Biochemist: Which surface of the target does this minibinder cover?

Structural biologist: A largely hydrophobic sheet face and its edge strand, on a bacterial transcriptional repressor PaaX-like central Cas2-like domain-containing protein. The binder lays its first helix across the face and pairs its first strand with the edge. Every structure and outcome here is predicted, and none is measured.

Biochemist: The target sequence is: MSVEKLILEYLKENKNKPAIRHAGVRLGFLGLPDFKYYKYQTLANRCSELKNRGYVKEVNGQYFITYKGEEFLNRKARFNFKTFVSEKTDKDPKDLLILYDIPQNQTSIRNWFRRELQNFHFVMVQRSVWVGPFPLPKDFLQYVKEMKISKNFKTFKLEKGLNIQK

The starting binder is: DSPLRKLGLSEEDQRFLYMAAEALVRLLVEEGRSSIVIVITDDAGEPQRVRVEILAVSREGDELIADIRVALLDTDIPPVTFRMRIPL

Backbone model:
């Protein structure tokens, strides 16, 4: 994931967080796990570039994500991935359990995967654990293999479907 | 040192099965069920039926304490019993 996308996602989730002032720029994400290997100047330069592109706005030394920046996050995630259709409905028995462990640095893949499971009428039981109707679409499974993320999830077929609302 | 290692499962399968067990405790307790059978694929590509049983569940503060028994139904390997602490 690019550092620019990491910055935009942070600003979207952490509006008005305090920042460490340096060179006239306040950055609230310096030293956080996703940012621990970046120097302040690198992060400050990327924020300035994002500002010039209209993705962030600077007010009193603090950066805020703009609507254009949020649109860029959403568009890039959608544009990079195919969408699929399941033959199953939300009334079919929920007899397939899906567990996934997609690394945090692959946020766009993780968000797409979650959206596709929702489209297939899966419901989240807990973080990274979903249940929904068997089977998953064949073309979706082939696409997952082509993206080389098959090892990042496991499916377990249940002998009896679970009755889980939404 | 995982109790599920005694079932001959890979470390990856053990990790995912622990995740599944935690989720199933929450689901099965709410539905009033105490066991479920799942199907996994072993290293040889053959299906294996796994029974996950909830033997007991209690609440201690902000945690559920569950006693779980797991068995590979298509093998002679003895079932494994263990305790899980599950955050609410």

The binder ends at position 88, so higher numbers always mean target residues. Helix residue E22 rests against Q126, L28 grazes L162, and R49, on the second strand, grazes E159. Would I regret ordering E22→D, L28→Y and R49→M together?

Structural biologist: Probably; predicted binding gets far worse. No reliable pose emerges, so I can't single out a cause.

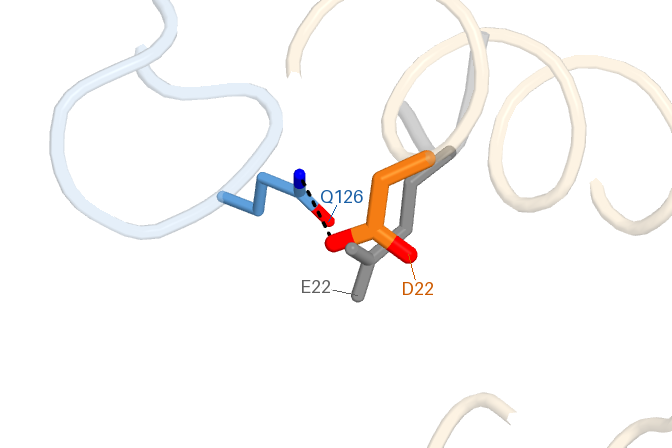
E22→D beside Q126, with the old side chain gray, the new one orange and target residues blue. Throughout, dashed lines are the polar contacts of just the one model drawn; the description keeps to bonds found in a majority of the models.

Biochemist: In the helix, L17 brushes target F156 and A23 meets Q126 and V129; strand residue I36 touches L158. How would you describe the impact of L17→F, A23→S and I36→V?

Structural biologist: Negligible, most likely. S23 hydrogen-bonds to Q126, F17 and V36 keep similar contacts, and L24 reaches L97. The gains may just offset the packing lost at position 23.

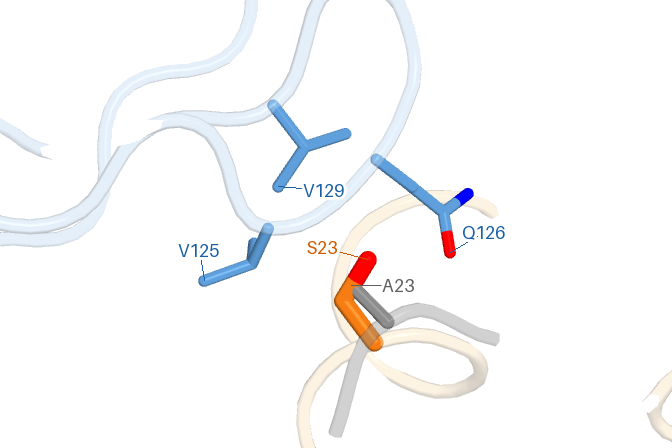
A23→S near target V125, Q126 and V129.

Biochemist: Strand residue I38 lies against target F156. What is the expected outcome of I38→Y?

Structural biologist: Probably unchanged binding. Tyrosine touches both F156 and L158, but the extra bulk apparently adds little.

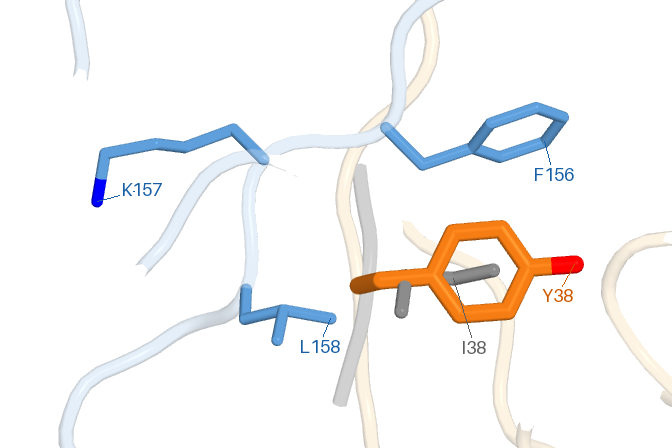
I38→Y with target F156, K157 and L158.

Biochemist: Those positions again: A23 by Q126 and V129, I36 on L158, I38 on F156. Does the A23→W, I36→V, I38→W mutant hold on more tightly?

Structural biologist: Seemingly not; its predicted grip loosens, and its placement is uncertain. Two tryptophans may overcrowd the interface.

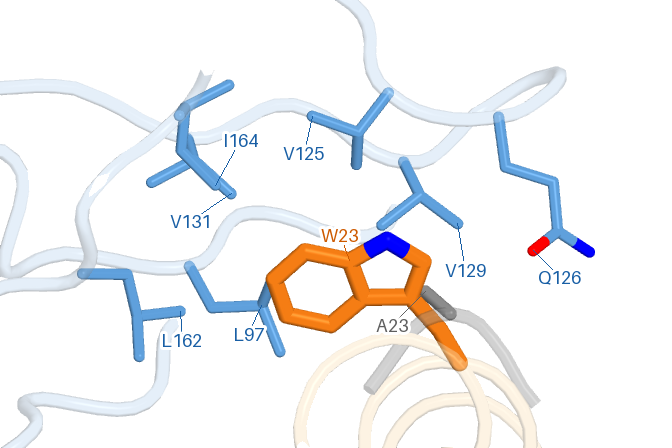
A23→W among target residues including V125, Q126 and V129.

Biochemist: Along the helix, R15 forms a salt bridge with target D101, A20 sits on L99 and F156, and E31 hydrogen-bonds to N163's backbone. Would I regret R15→H, A20→V and E31→Y?

Structural biologist: Probably; computed binding gets worse, with no dependable pose. Losing polar contacts at both ends of the helix could contribute, as could the branched valine.

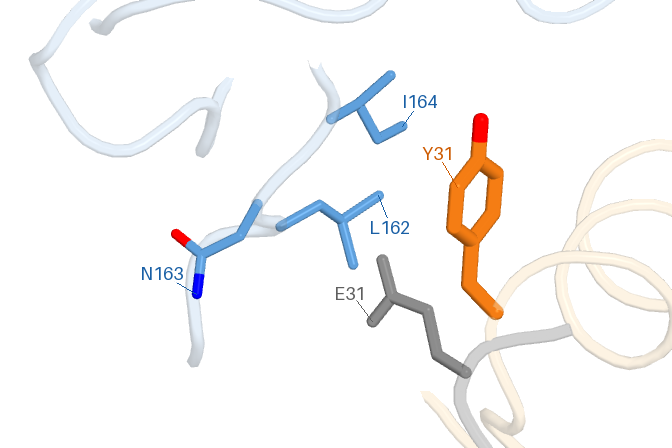
E31→Y near target L162, N163 and I164.

Biochemist: What impact does A20→E have alone, replacing that alanine on L99 and F156?

Structural biologist: Strongly negative, most likely. There is no trustworthy complex to inspect, but burying a carboxylate against hydrophobic side chains should be costly.

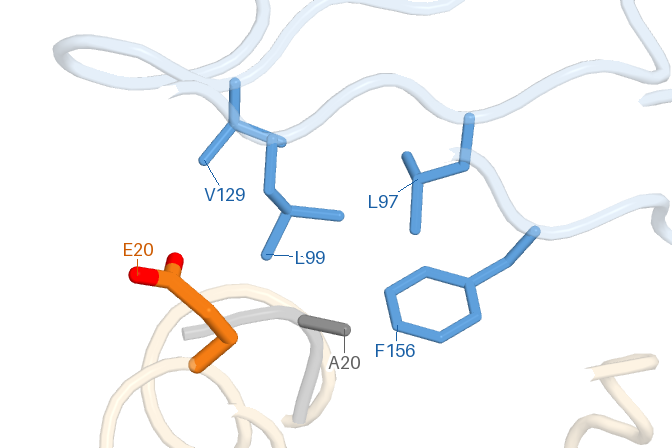
A20→E with target L97, L99, V129 and F156.

Biochemist: Helix residue F16 covers target L99, K154 and F156. What should I expect from F16→I?

Structural biologist: Probably unchanged binding, by prediction. Isoleucine keeps K154 and F156 while losing L99, suggesting that a ring isn't essential here.

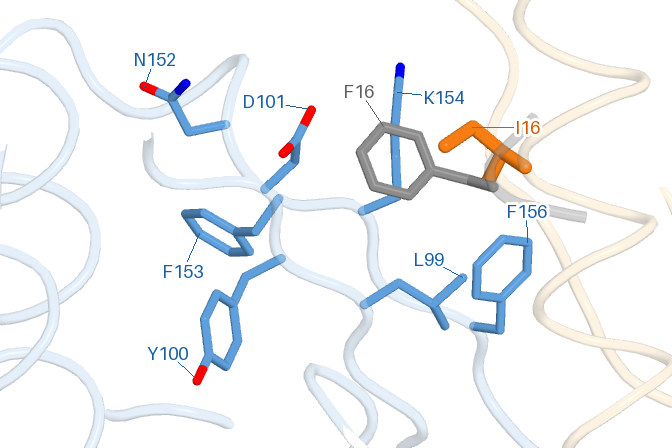
F16→I among target residues including L99, K154 and F156.

Biochemist: Helix residue D13 pairs with the charge of target K154, A20 faces L99 and F156, and strand residue V37 shares a backbone hydrogen bond with E159. Do D13→N, A20→Y and V37→H tighten the hold?

Structural biologist: Seemingly not; the modelled grip loosens greatly, leaving no clear pose. Asparagine cannot keep the salt bridge, and tyrosine may not fit these particular surroundings.

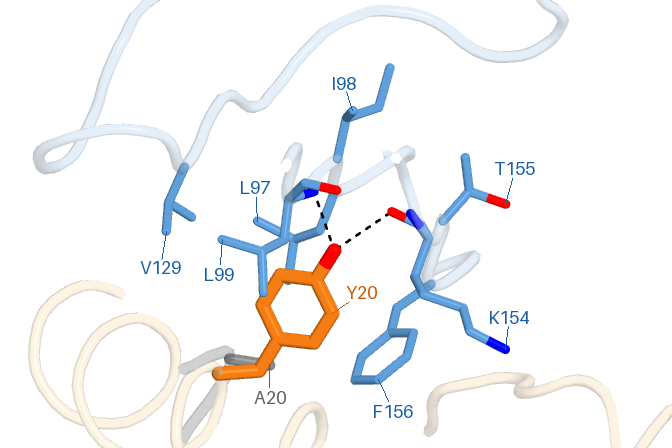
A20→Y near target residues including L97, L99 and F156.

Biochemist: With D13 bridging to K154, E31 bonding to N163 and I36 against L158, would I regret D13→A, E31→R and I36→Y?

Structural biologist: Probably; predicted binding falls steeply, and the binder finds no convincing position. Charge removal, charge reversal and added bulk are all plausible causes.

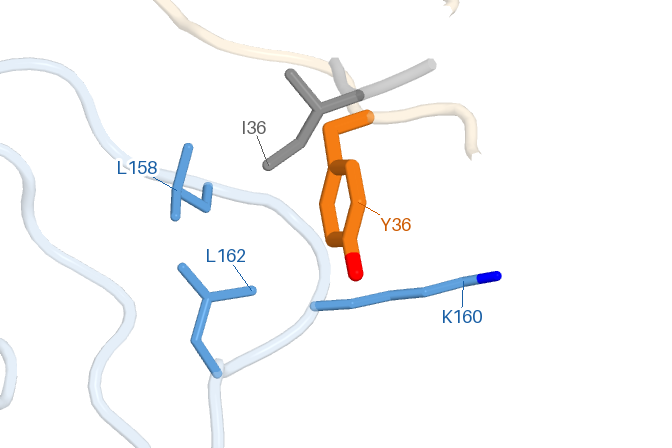
I36→Y beside target L158, K160 and L162.

Biochemist: Helix residue R26 hydrogen-bonds to target Q126. How would you describe the impact of R26→Q?

Structural biologist: Negligible, most likely. Glutamine keeps that bond, and L24 picks up L97. The positive charge seems dispensable.

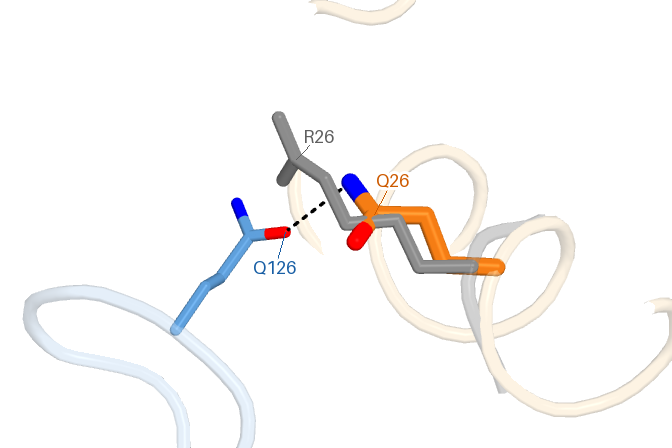
R26→Q beside target Q126.

Biochemist: Strand residue I40 leans on target F156. What is the expected outcome of I40→F?

Structural biologist: Probably much improved binding, so this becomes the working design. F40 still meets F156, and its broad ring may seat the strand better. T41 gains a backbone hydrogen bond to K154, D43 forms a salt bridge with that lysine, and L24 contacts L97, though A23 leaves V129.

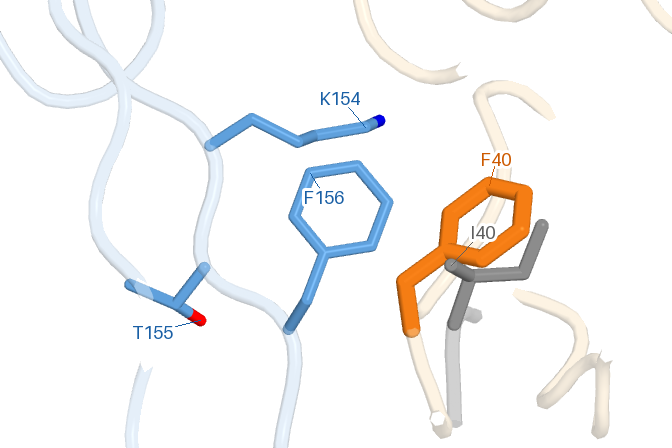
I40→F with target K154, T155 and F156.

Biochemist: Now F40 rests on F156, L17 skims it, and V37 pairs with E159. Does the L17→F, V37→E, F40→M mutant hold more tightly?

Structural biologist: Seemingly not; its predicted grip is far looser. E37 keeps the backbone bond but brings like charges together. M40 still touches F156 and F17 skims it, but A20 and I38 lose it, and M19 loses L99. Both repulsion and the missing F40 ring could matter.

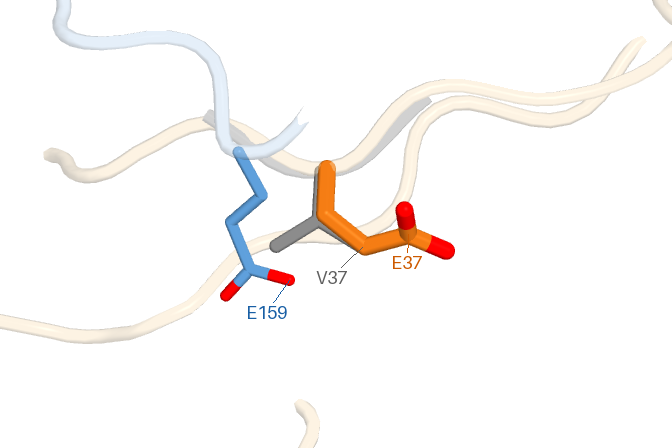
V37→E beside target E159.

Biochemist: D42, at the strand's end, only just reaches target K154. Is D42→W something I'd regret ordering?

Structural biologist: Probably; computed binding gets worse. Tryptophan makes hardly any contact either. A23 regains V129, but T41 loses its bond to K154, which may explain the decline.

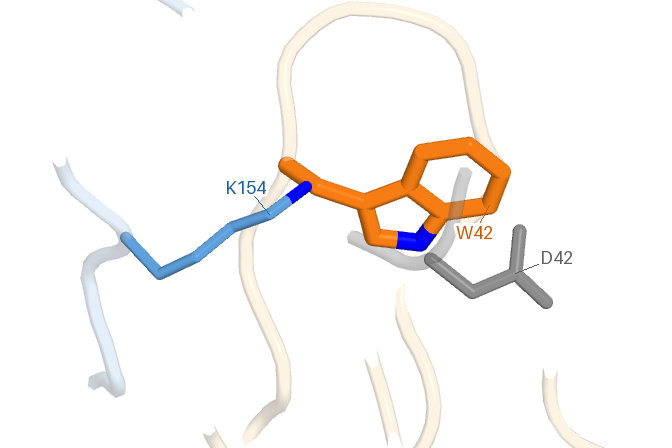
D42→W near target K154, with the old binder laid onto the new pose.

Biochemist: In the working design, helix residue E12 has no stable partner, I38 touches F156 and L158, and V39 pairs with K157's backbone. What impact do E12→N, I38→A and V39→T have?

Structural biologist: Positive, most likely, and all three join the working design. N12 hydrogen-bonds to target K151's backbone, A38 and T39 preserve the strand contacts, and F16 adds Y100, D101 and N152. The helix may settle more snugly, though no single mutation can take the credit.

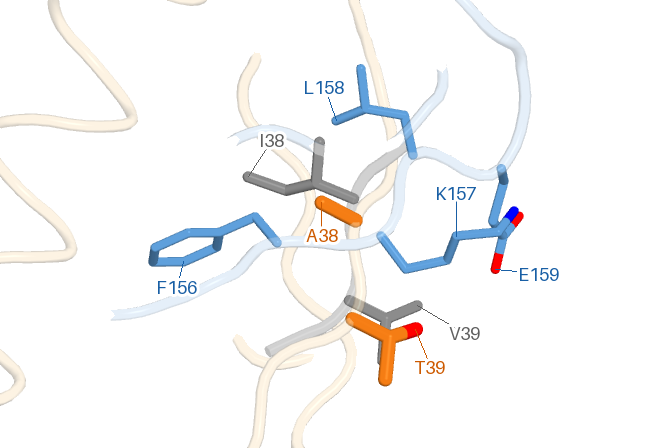
I38→A and V39→T along target F156, K157, L158 and E159.

Biochemist: A20 contacts L99 and F156, loop residue R33 touches K160 and bonds to G161's backbone, and T39 pairs with K157. What do you expect from A20→W, R33→D and T39→E?

Structural biologist: Probably unchanged binding, as modelled. W20 adds L97, D33 loses contact, and E39 keeps the backbone pairing. Gains and losses may cancel, and the small A38 perhaps leaves room for a ring at position 20.

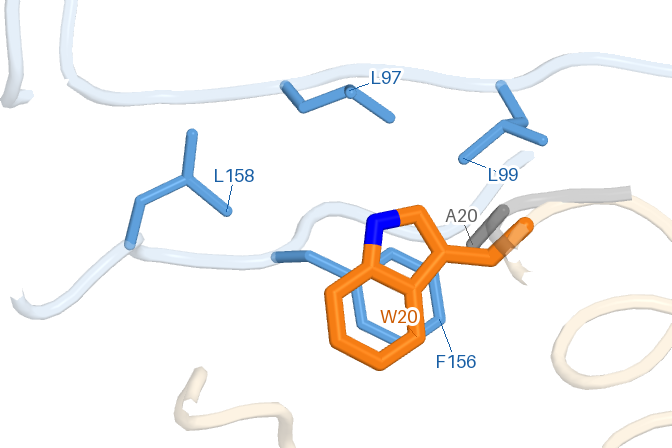
A20→W with target L97, L99, F156 and L158.

Biochemist: R15 still has its salt bridge to target D101. Does the R15→N mutant hold on more tightly?

Structural biologist: Seemingly not; its predicted grip stays similar. Asparagine makes no lasting contact, so the bridge apparently contributes little, perhaps because water competes for both charges.

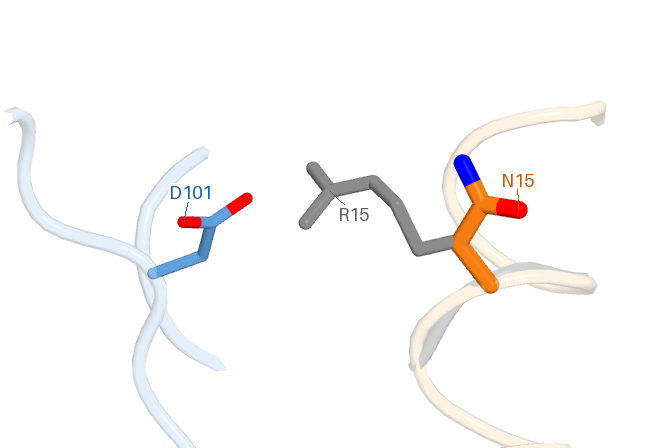
R15→N near target D101.

Biochemist: Loop residue K6 has no regular contact, F16 spans L99 to D101 and N152 to K154, and helix residue M19 touches L99. Would I regret K6→P, F16→M and M19→R?

Structural biologist: Not really; computed binding is unchanged. P6 stays uninvolved, and M16 keeps only L99 and K154. R19 retains L99, bridges to D101 and bonds to the Y100 and S128 backbones, possibly compensating for the lost ring.

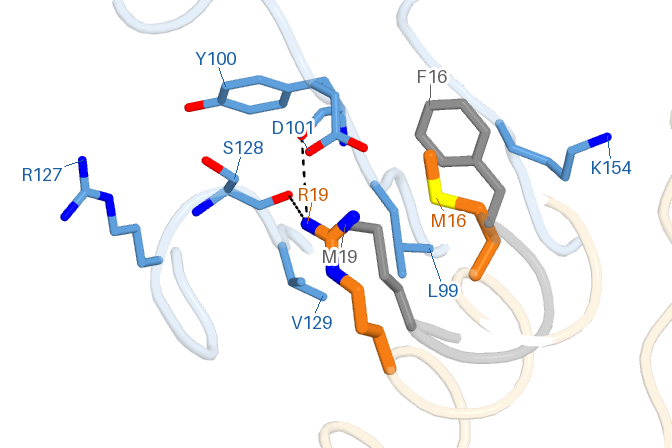
F16→M and M19→R near target residues including L99, Y100, D101 and S128.

Biochemist: Helix residue L24 sits on target L97, V37 pairs with E159, and F40 meets F156. How would you describe the impact of L24→K, V37→E and F40→V?

Structural biologist: Strongly negative, most likely. The pose shifts: K24 moves to L158, E37 takes over from T39 in pairing with K157, and V40 loses contact. Weaker hydrophobic anchoring and the new charges may let the strand slip out of register.

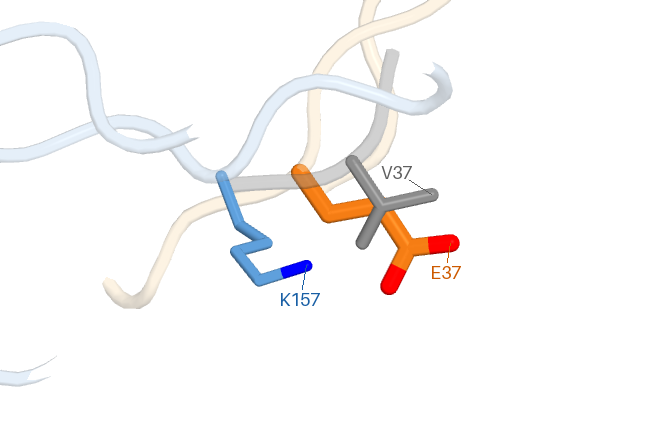
V37→E near target K157, with the old binder laid onto the new pose.

Biochemist: Which design ranks best overall?

Structural biologist: The one carrying E12→N, I38→A, V39→T and I40→F. Its interface is confidently modelled, and it is predicted to bind far better than the start. Its sequence is: DSPLRKLGLSENDQRFLYMAAEALVRLLVEEGRSSIVATFTDDAGEPQRVRVEILAVSREGDELIADIRVALLDTDIPPVTFRMRIPL

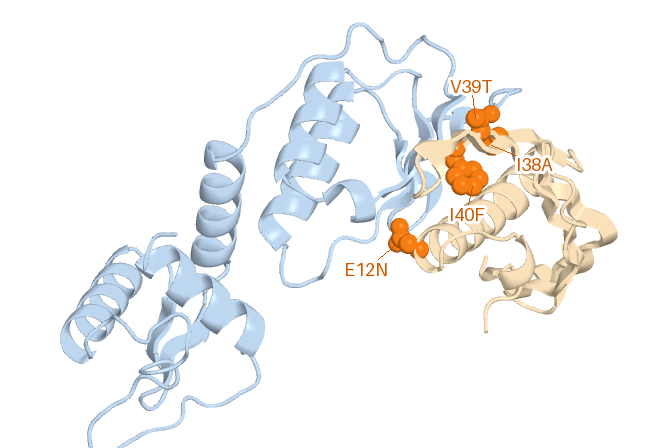
The final complex, target pale blue and binder pale orange, with side chains that differ from the start as orange spheres.

Biochemist: So what does this target want from a binder?

Structural biologist: The predictions favor a strand whose positions 37 and 39 pair with the backbone of target E159 and K157, with phenylalanine at 40 against F156, the only gain traced to one mutation. They favor hydrophobic helix residues at 16, 20 and 24 over target L99 and L97, plus N12, A38 and T39 as a set. The arginines at 15 and 26 look replaceable.

They disfavor glutamate at 20 and tryptophan at 42. From combined mutations only, I would also be wary of an acid at 37 beside target E159, of removing the ring at 40, and of losing the polar contacts of D13 and E31.